The starting design is a nanobody modelled against caffeine dehydrogenase subunit gamma.

Target sequence: MSMHTIHCQINGKPRELNTEGRRTLGDLLRHDVGLTGTHYGCEHGVCGACTILFDGRTTRACLTLAVQADGHAITTVEGLANPDGTLSILQQAFHECHALQCGFCTPGMLATLTELIRDNPDPTEAEIRDALTGNLCRCTGYQSIVDAALLAAKRYREIGMAVSREETK

Starting nanobody: EVQLVESGGGVVQPGGSLRLSCAASGSISSIDAIAWYRQAPGKQRELVALINRSGRIKSADSVKGRFTISRVNAKDTVYLQMNSLRPEDTALYYCYMLDFGGVDGLAYWGQGTLVTVSS

The predicted pose of the binder on its target:
């Protein structure tokens, strides 16, 4: 087994890491970096629990070799909160819509919906459900997650639109 | 920090054409989504057309075949070519950009440019 030095960004922080050539990115994140929010469900890429953002695109951490992260940027669920510890707009919408059930599927759902909203800030319910086909949820139905995505997208679109309130005085 | 300035609105007769421009104060090459929205009196703001970073386009059904969104990254400018204009296209048109570089990203709205289609 050969050891490799890789240089990547994880949640906006540059990292230099040594890894075996066959180690998965998910194992690197959980065990070497200590970011345990990434979950393994099936380890075959079908359940989506290990979904993260790799250069801003959804990727299955359980199917990605750690050495493939060299020169790239990784975002895990820990990196989807604001630096000051406050919830992101999407995370807050999950909370308000009761989409935060057992927490097992939530990290992958957040990653998938972050990618979706970035590419399409005005998604329909059908587009949201289509995006989530790769993220299985055993704890609840998808309706609360869909509602949270719609609410979050609406909030992203409405930033800066509430400017006229002071006119009435 | 990015400022958006729309231009190109005006009064035009039915069947006419207008080209809207949205100039950004900074680079748009990394912007995740760029869109035009419109708001007619008494109505909610609605999506007209969107182009994402990869160049995929989404347009409202009411404007398909008549309106074309484009981006010219070298000029930091987004355009909306509006052809075959109808009175129902009368609205305030807003440029919108979503820069998802941070946790919540930054949404930028222009002040809007008025399009009036009347005889």
């Amino acid at each position: 087994m050969s050891m490799h030095t890789i240089h990547c960004q994880i949640n906006g922080k540059p990292r230099e890491l040594n890894t075996e050539g066959r180690r998965t990115l998910g194992d690197l994140l959980r065990h070497d970096v200590g970011l345990t929010g990434t979950h393994y469900g099936c380890e075959h890429g079908v359940c989506g629990a290990c979904t993260i953002l790799f250069d801003g695109r959804t990727t299955r951490a359980c199917l990605t070799l750690a050495v493939q992260a060299d020169g790239h940027a990784i975002t895990t669920v820990e990196g989807l909160a604001n630096p000051d510890g406050t919830l992101s707009i999407l995370q807050q919408a999950f909370h308000e819509c009761h989409a935060l059930q057992c927490g097992f599927c939530t990290p992958g759902m957040l990653a998938t919906l972050t990618e979706l909203i970035r590419d399409n800030p005005d998604p329909t319910e059908a587009e949201i459900r289509d995006a989530l086909t790769g993220n299985l949820c055993r704890c609840t139905g998808y309706q609360s997650i869909v509602d949270a995505a719609l609410l979050a997208a609406k909030r992203y679109r409405e930033i800066g639109m509430a400017v006229s309130r002071e006119e009435t005085k | 920090e990015v400022q958006l300035v729309e231009s190109g609105g005006g009064v035009v007769q039915p069947g006419g054409s207008l080209r809207l421009s949205c100039a950004a104060s900074g680079s748009i090459s990394s912007i995740d989504a760029i869109a035009w929205y419109r708001q007619a009196p008494g109505k909610q703001r609605e999506l007209v057309a969107l182009i994402n970073r990869s160049g995929r386009i989404k347009s409202a059904d009411s404007v398909k075949g008549r309106f074309t969104i484009s981006r010219v990254n070298a000029k930091d400018t987004v355009y909306l070519q509006m052809n075959s204009l109808r009175p129902e296209d009368t609205a305030l048109y807003y440029c919108y950009m979503l820069d998802f570089g941070g946790v919540d990203g930054l949404a930028y709205w222009g002040q809007g440019t008025l399009v009036t289609v009347s005889s």

Structures and binding outcomes alike are computed predictions, not measurements. Numbering runs sequentially along each chain and follows no antibody scheme.

The binder's A33, L50 and Y96 gather around target loop residue P121. Binder D32 and K58 form salt bridges with target R118 and E127, respectively. In CDR3, F100 lies against target R118 and Y156, while V103 and D104 reach the target stretch from L80 to I89. Each variant edits the template, meaning the best design so far.

Judge the Y96N+V103A variant: does predicted binding drop? No, it holds about steady, and the template stays. Both side chains shrink: N96 leaves target P121 and only grazes R157, while A103 keeps just target N82. New packing by binder L98 and A107 on target R157 may compensate.

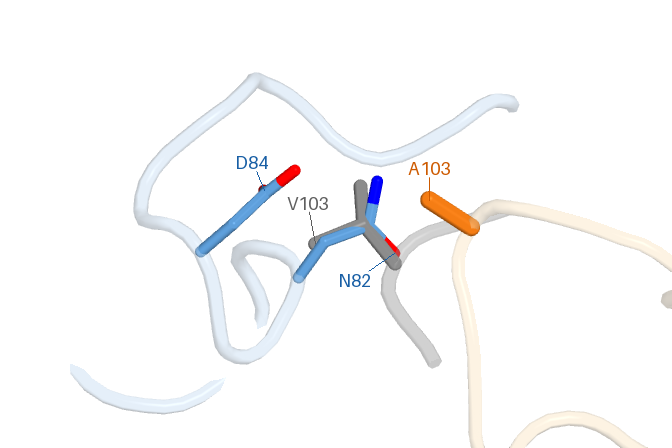
V103A near target N82 and D84, with the old binder overlaid on the new pose (old side chain gray, new orange, target residues blue). In every panel, a dashed line is a polar contact in that particular model; only those that persist from model to model count as bonds in the text.

Is binding gained or reduced with D104Q? Reduced, in the prediction, so the edit is dropped. The aspartate hydrogen-bonds to target Y156 and the backbone of I89. Longer, neutral glutamine may fit that arrangement poorly, but its placement is too uncertain to tell.

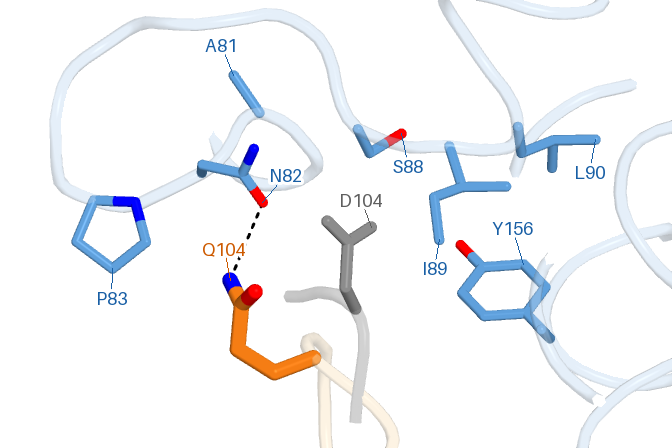
D104Q beside target S88, I89 and Y156.

What happens to binding in the S54R+L98F variant? It is predicted to rise, and this becomes the template. Where serine had no lasting contact, R54 forms a salt bridge with target D119, though it also nears the positive target R57. L98 only brushed target I117 and P121, whereas the larger phenylalanine ring rests on both and on Y156. Either edit, or both, could account for the gain.

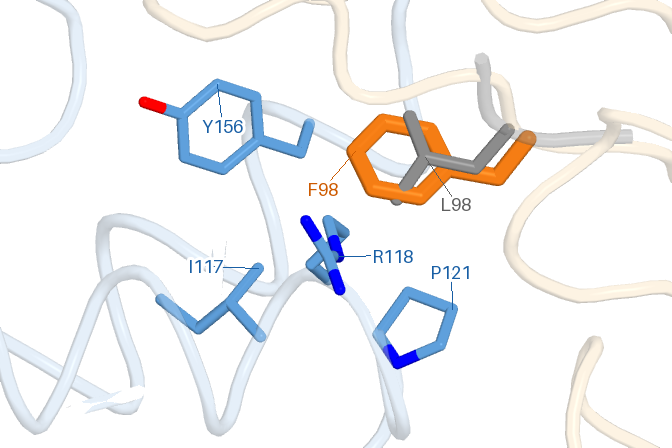
L98F among target I117, R118, P121 and Y156.

True or false: F100L would cost the binder some predicted binding. False; it gains, and the edit is carried forward. Leucine touches the same target residues as the ring did, T114, R118 and Y156, and binder W109 picks up target G160. These contacts do not clearly explain the improvement.

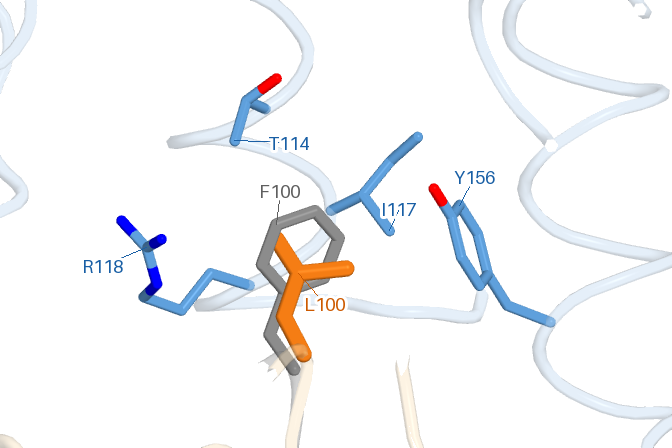
F100L beside target T114, R118 and Y156.

Judge F98M+D104Y: does modelled binding drop? Yes, steeply, so the template stands. The edits remove the ring lying on target I117, P121 and Y156, along with an aspartate that in this template hydrogen-bonds to target N82. The variant cannot be placed reliably, and neither edit can be singled out.

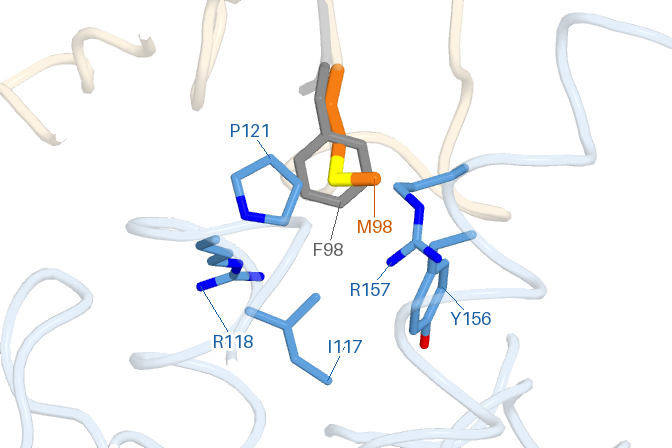
F98M near target I117, P121 and Y156.

Is predicted binding gained or reduced with A33V? Neither; it is about unchanged, and the edit is set aside. Valine keeps alanine's contact with target P121 and adds D119, but binder L50 loses target P121 and binder L100 loses target T114. The changes may cancel out.

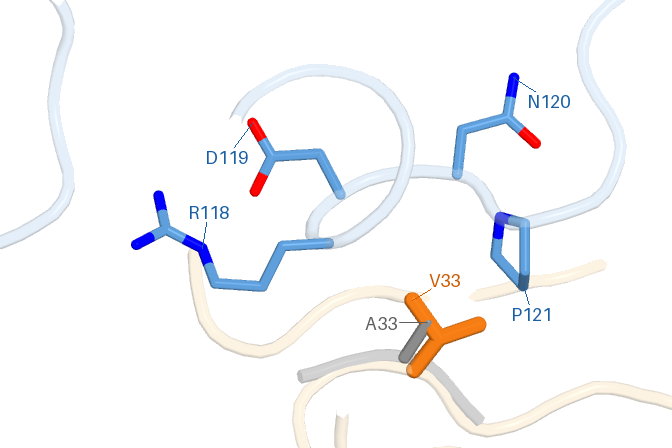
A33V beside target D119 and P121.

What happens to binding with F98Q+L100F? It is expected to stay put, so the template does too. Q98 gives up packing on target I117 and Y156 but keeps P121, and its amide hydrogen-bonds to the backbone of target I117 and R118. F100 retains target R118 and Y156 while losing T114. Polar bonds to the backbone seem able to stand in for some ring packing.

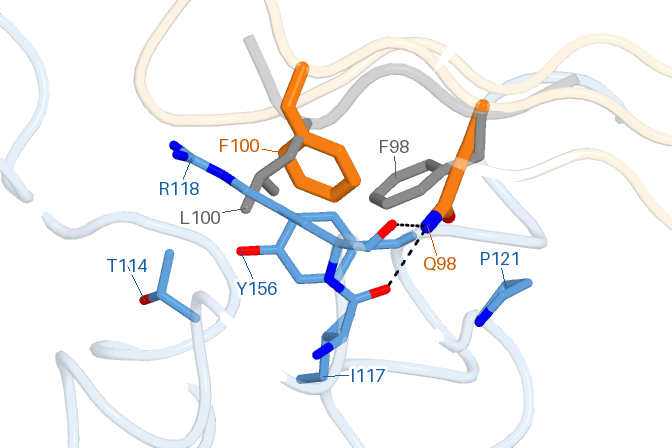
F98Q+L100F among target I117, R118, P121 and Y156.

True or false: R54Q+F98I would weaken predicted binding. True, and the loss is large, so neither edit is kept. Neutral Q54 forfeits the salt bridge to target D119. I98 holds only target P121, with neither the ring's reach to I117 and Y156 nor glutamine's backbone bonds. Both losses plausibly matter.

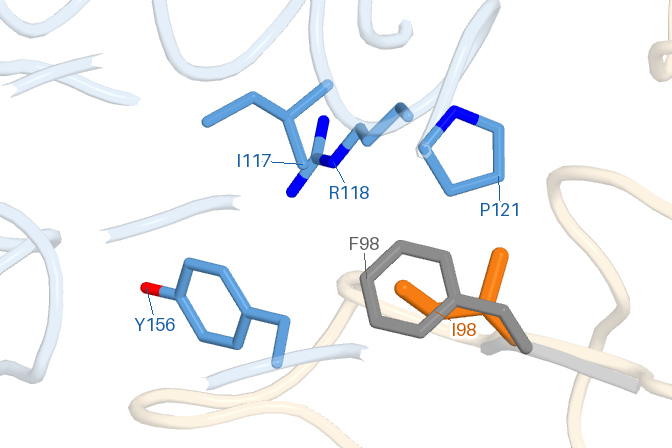
F98I near target I117, P121 and Y156.

Judge the Y96E variant: does computed binding drop? Yes, sharply, and the template keeps Y96. Tyrosine lies against target P121 and R157, while the glutamate variant has no dependable pose. Since asparagine was tolerated here alongside V103A, the trouble may be a negative charge at a packed site more than the missing ring.

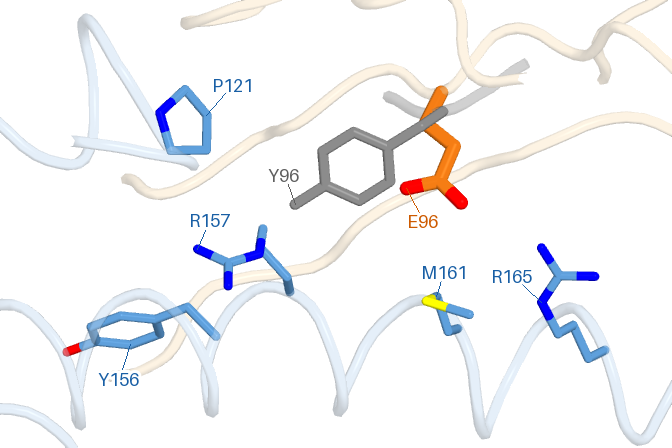
Y96E near target P121, Y156 and R157.

Is binding gained or reduced with D32G+F98L? Reduced, by prediction, and the pair is discarded. Glycine has no side chain to maintain the salt bridge with target R118. Leucine merely skims target I117 and R118, where phenylalanine covered I117, P121 and Y156. A new backbone hydrogen bond from binder A33 to target R118 apparently cannot make up the difference.

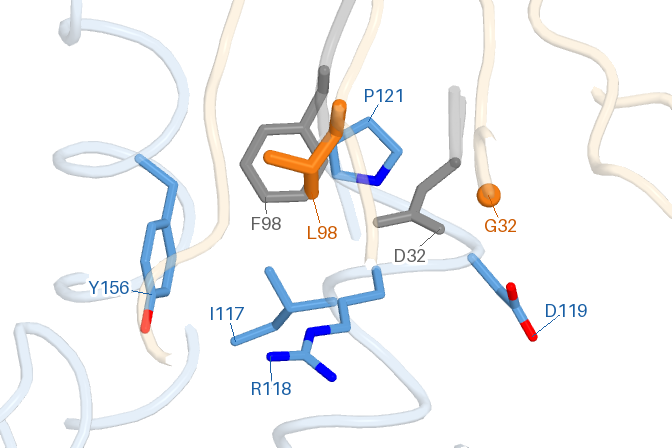
D32G+F98L near target I117, R118, P121 and Y156.

What happens to binding in the D99R variant? It is modelled as about the same, leaving the template in place. Neither side chain makes a stable contact with the target, which probably explains why even a charge reversal within CDR3 matters so little.

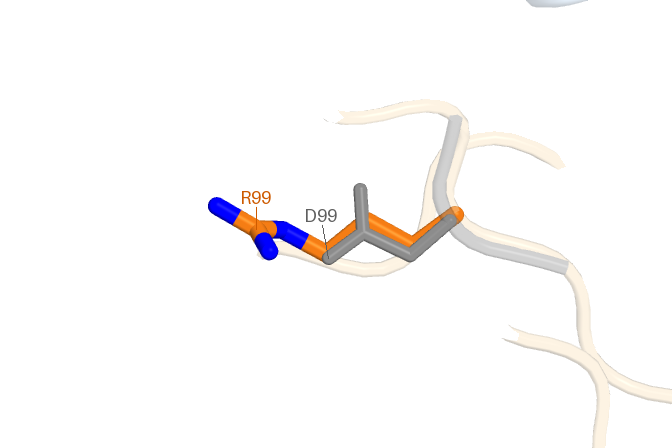
D99R, with no target residue close enough to draw.

True or false: L100F+D104F would cost predicted binding. True, a great deal, and the variant is rejected. In the template, L100 sits against target T114, R118 and Y156, and binder D104 bonds to target N82; where the new rings sit is unresolved. Earlier designs accommodated F100, so suspicion leans toward the ring at 104, though that edit is not isolated.

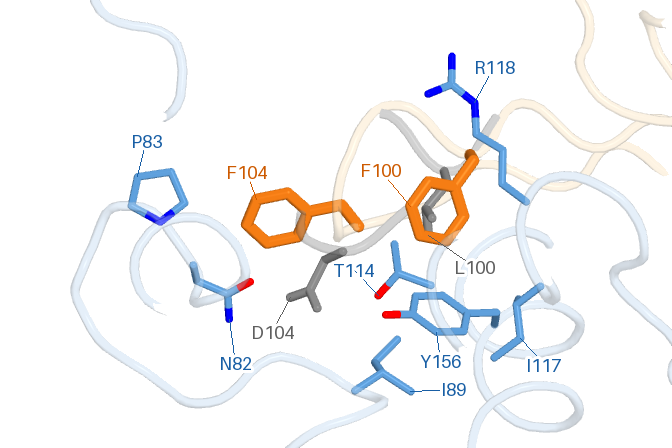
L100F+D104F near target N82, P83, R118 and Y156.

Judge N52R+L100Y: is binding expected to drop? Yes, by a wide margin, so the template is retained. Binder N52 rested on target D119 and binder L100 against target R118, and the variant yields no trustworthy pose. Crowding by either bulkier replacement is possible but unconfirmed.

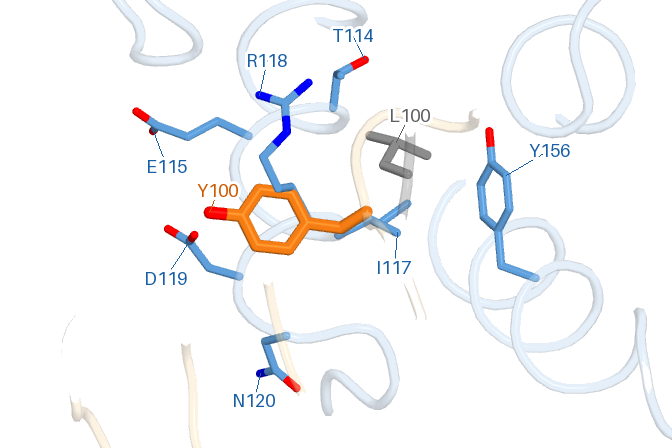
L100Y overlaid on the earlier design's pose, near target T114, R118 and Y156.

Is predicted binding gained or reduced with A33V+D104Q? Gained, and both edits enter the template. V33 again adds target D119 to its contact with P121. Q104 trades the aspartate's hydrogen bond to target N82 for packing on N82 and P83.

A33V alone made little difference on this same template, which points to the glutamine or to the combination. Yet D104Q hurt the starting design. There the aspartate bonded to target I89 and Y156, so replacing it may have cost more. An edit can be worth retesting once its surroundings change.

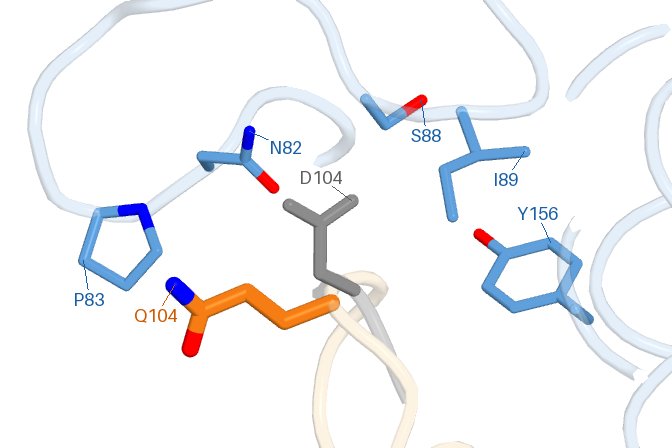
D104Q beside target N82, P83 and S88.

What happens to binding with D32Y+F98W? It is predicted to fall a long way, and neither edit is adopted. Y32 scarcely reaches target R118, on which the aspartate packed. W98 keeps target P121 and Y156 and swaps packing on I117 for a hydrogen bond to its backbone. Meanwhile binder N52 stops packing on target D119, and binder Q104 on target P83, hinting that the larger rings disturb the fit.

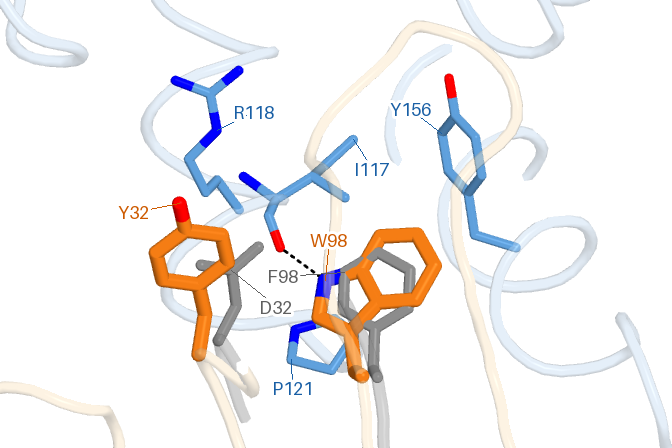
D32Y+F98W among target I117, R118, P121 and Y156.

The best design overall carries A33V+S54R+L98F+F100L+D104Q. Its predicted binding is far better than the starting design's, and its interface is modelled with confidence.

Final nanobody: EVQLVESGGGVVQPGGSLRLSCAASGSISSIDVIAWYRQAPGKQRELVALINRRGRIKSADSVKGRFTISRVNAKDTVYLQMNSLRPEDTALYYCYMFDLGGVQGLAYWGQGTLVTVSS

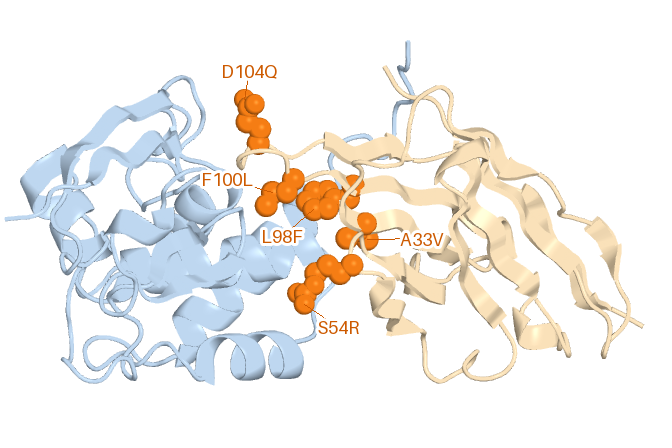
The whole final complex, with the target pale blue, the binder pale orange and side chains that differ from the start as orange spheres.

For this target, the predictions favor a binder that covers the patch formed by target I117, P121 and Y156. Phenylalanine at binder position 98 spans it, flanked by V33, Y96 and L100, although glutamine at 98 is tolerated alongside F100. At 100, leucine is preferred to phenylalanine in the one direct comparison.

Around that patch, the predictions favor polar partners: binder D32 against target R118, binder N52 and R54 at target D119, and, with the other retained edits present, binder Q104 on target N82 and P83. Binder Y37, K58 and W109 also hydrogen-bond to the target, but were never varied.

The clearest thing to avoid is glutamate at binder position 96. Paired edits also argue, less directly, against aromatic rings at 104, against methionine, isoleucine, leucine or tryptophan at 98, against glycine or tyrosine at 32, and against enlarging 52 and 100 together.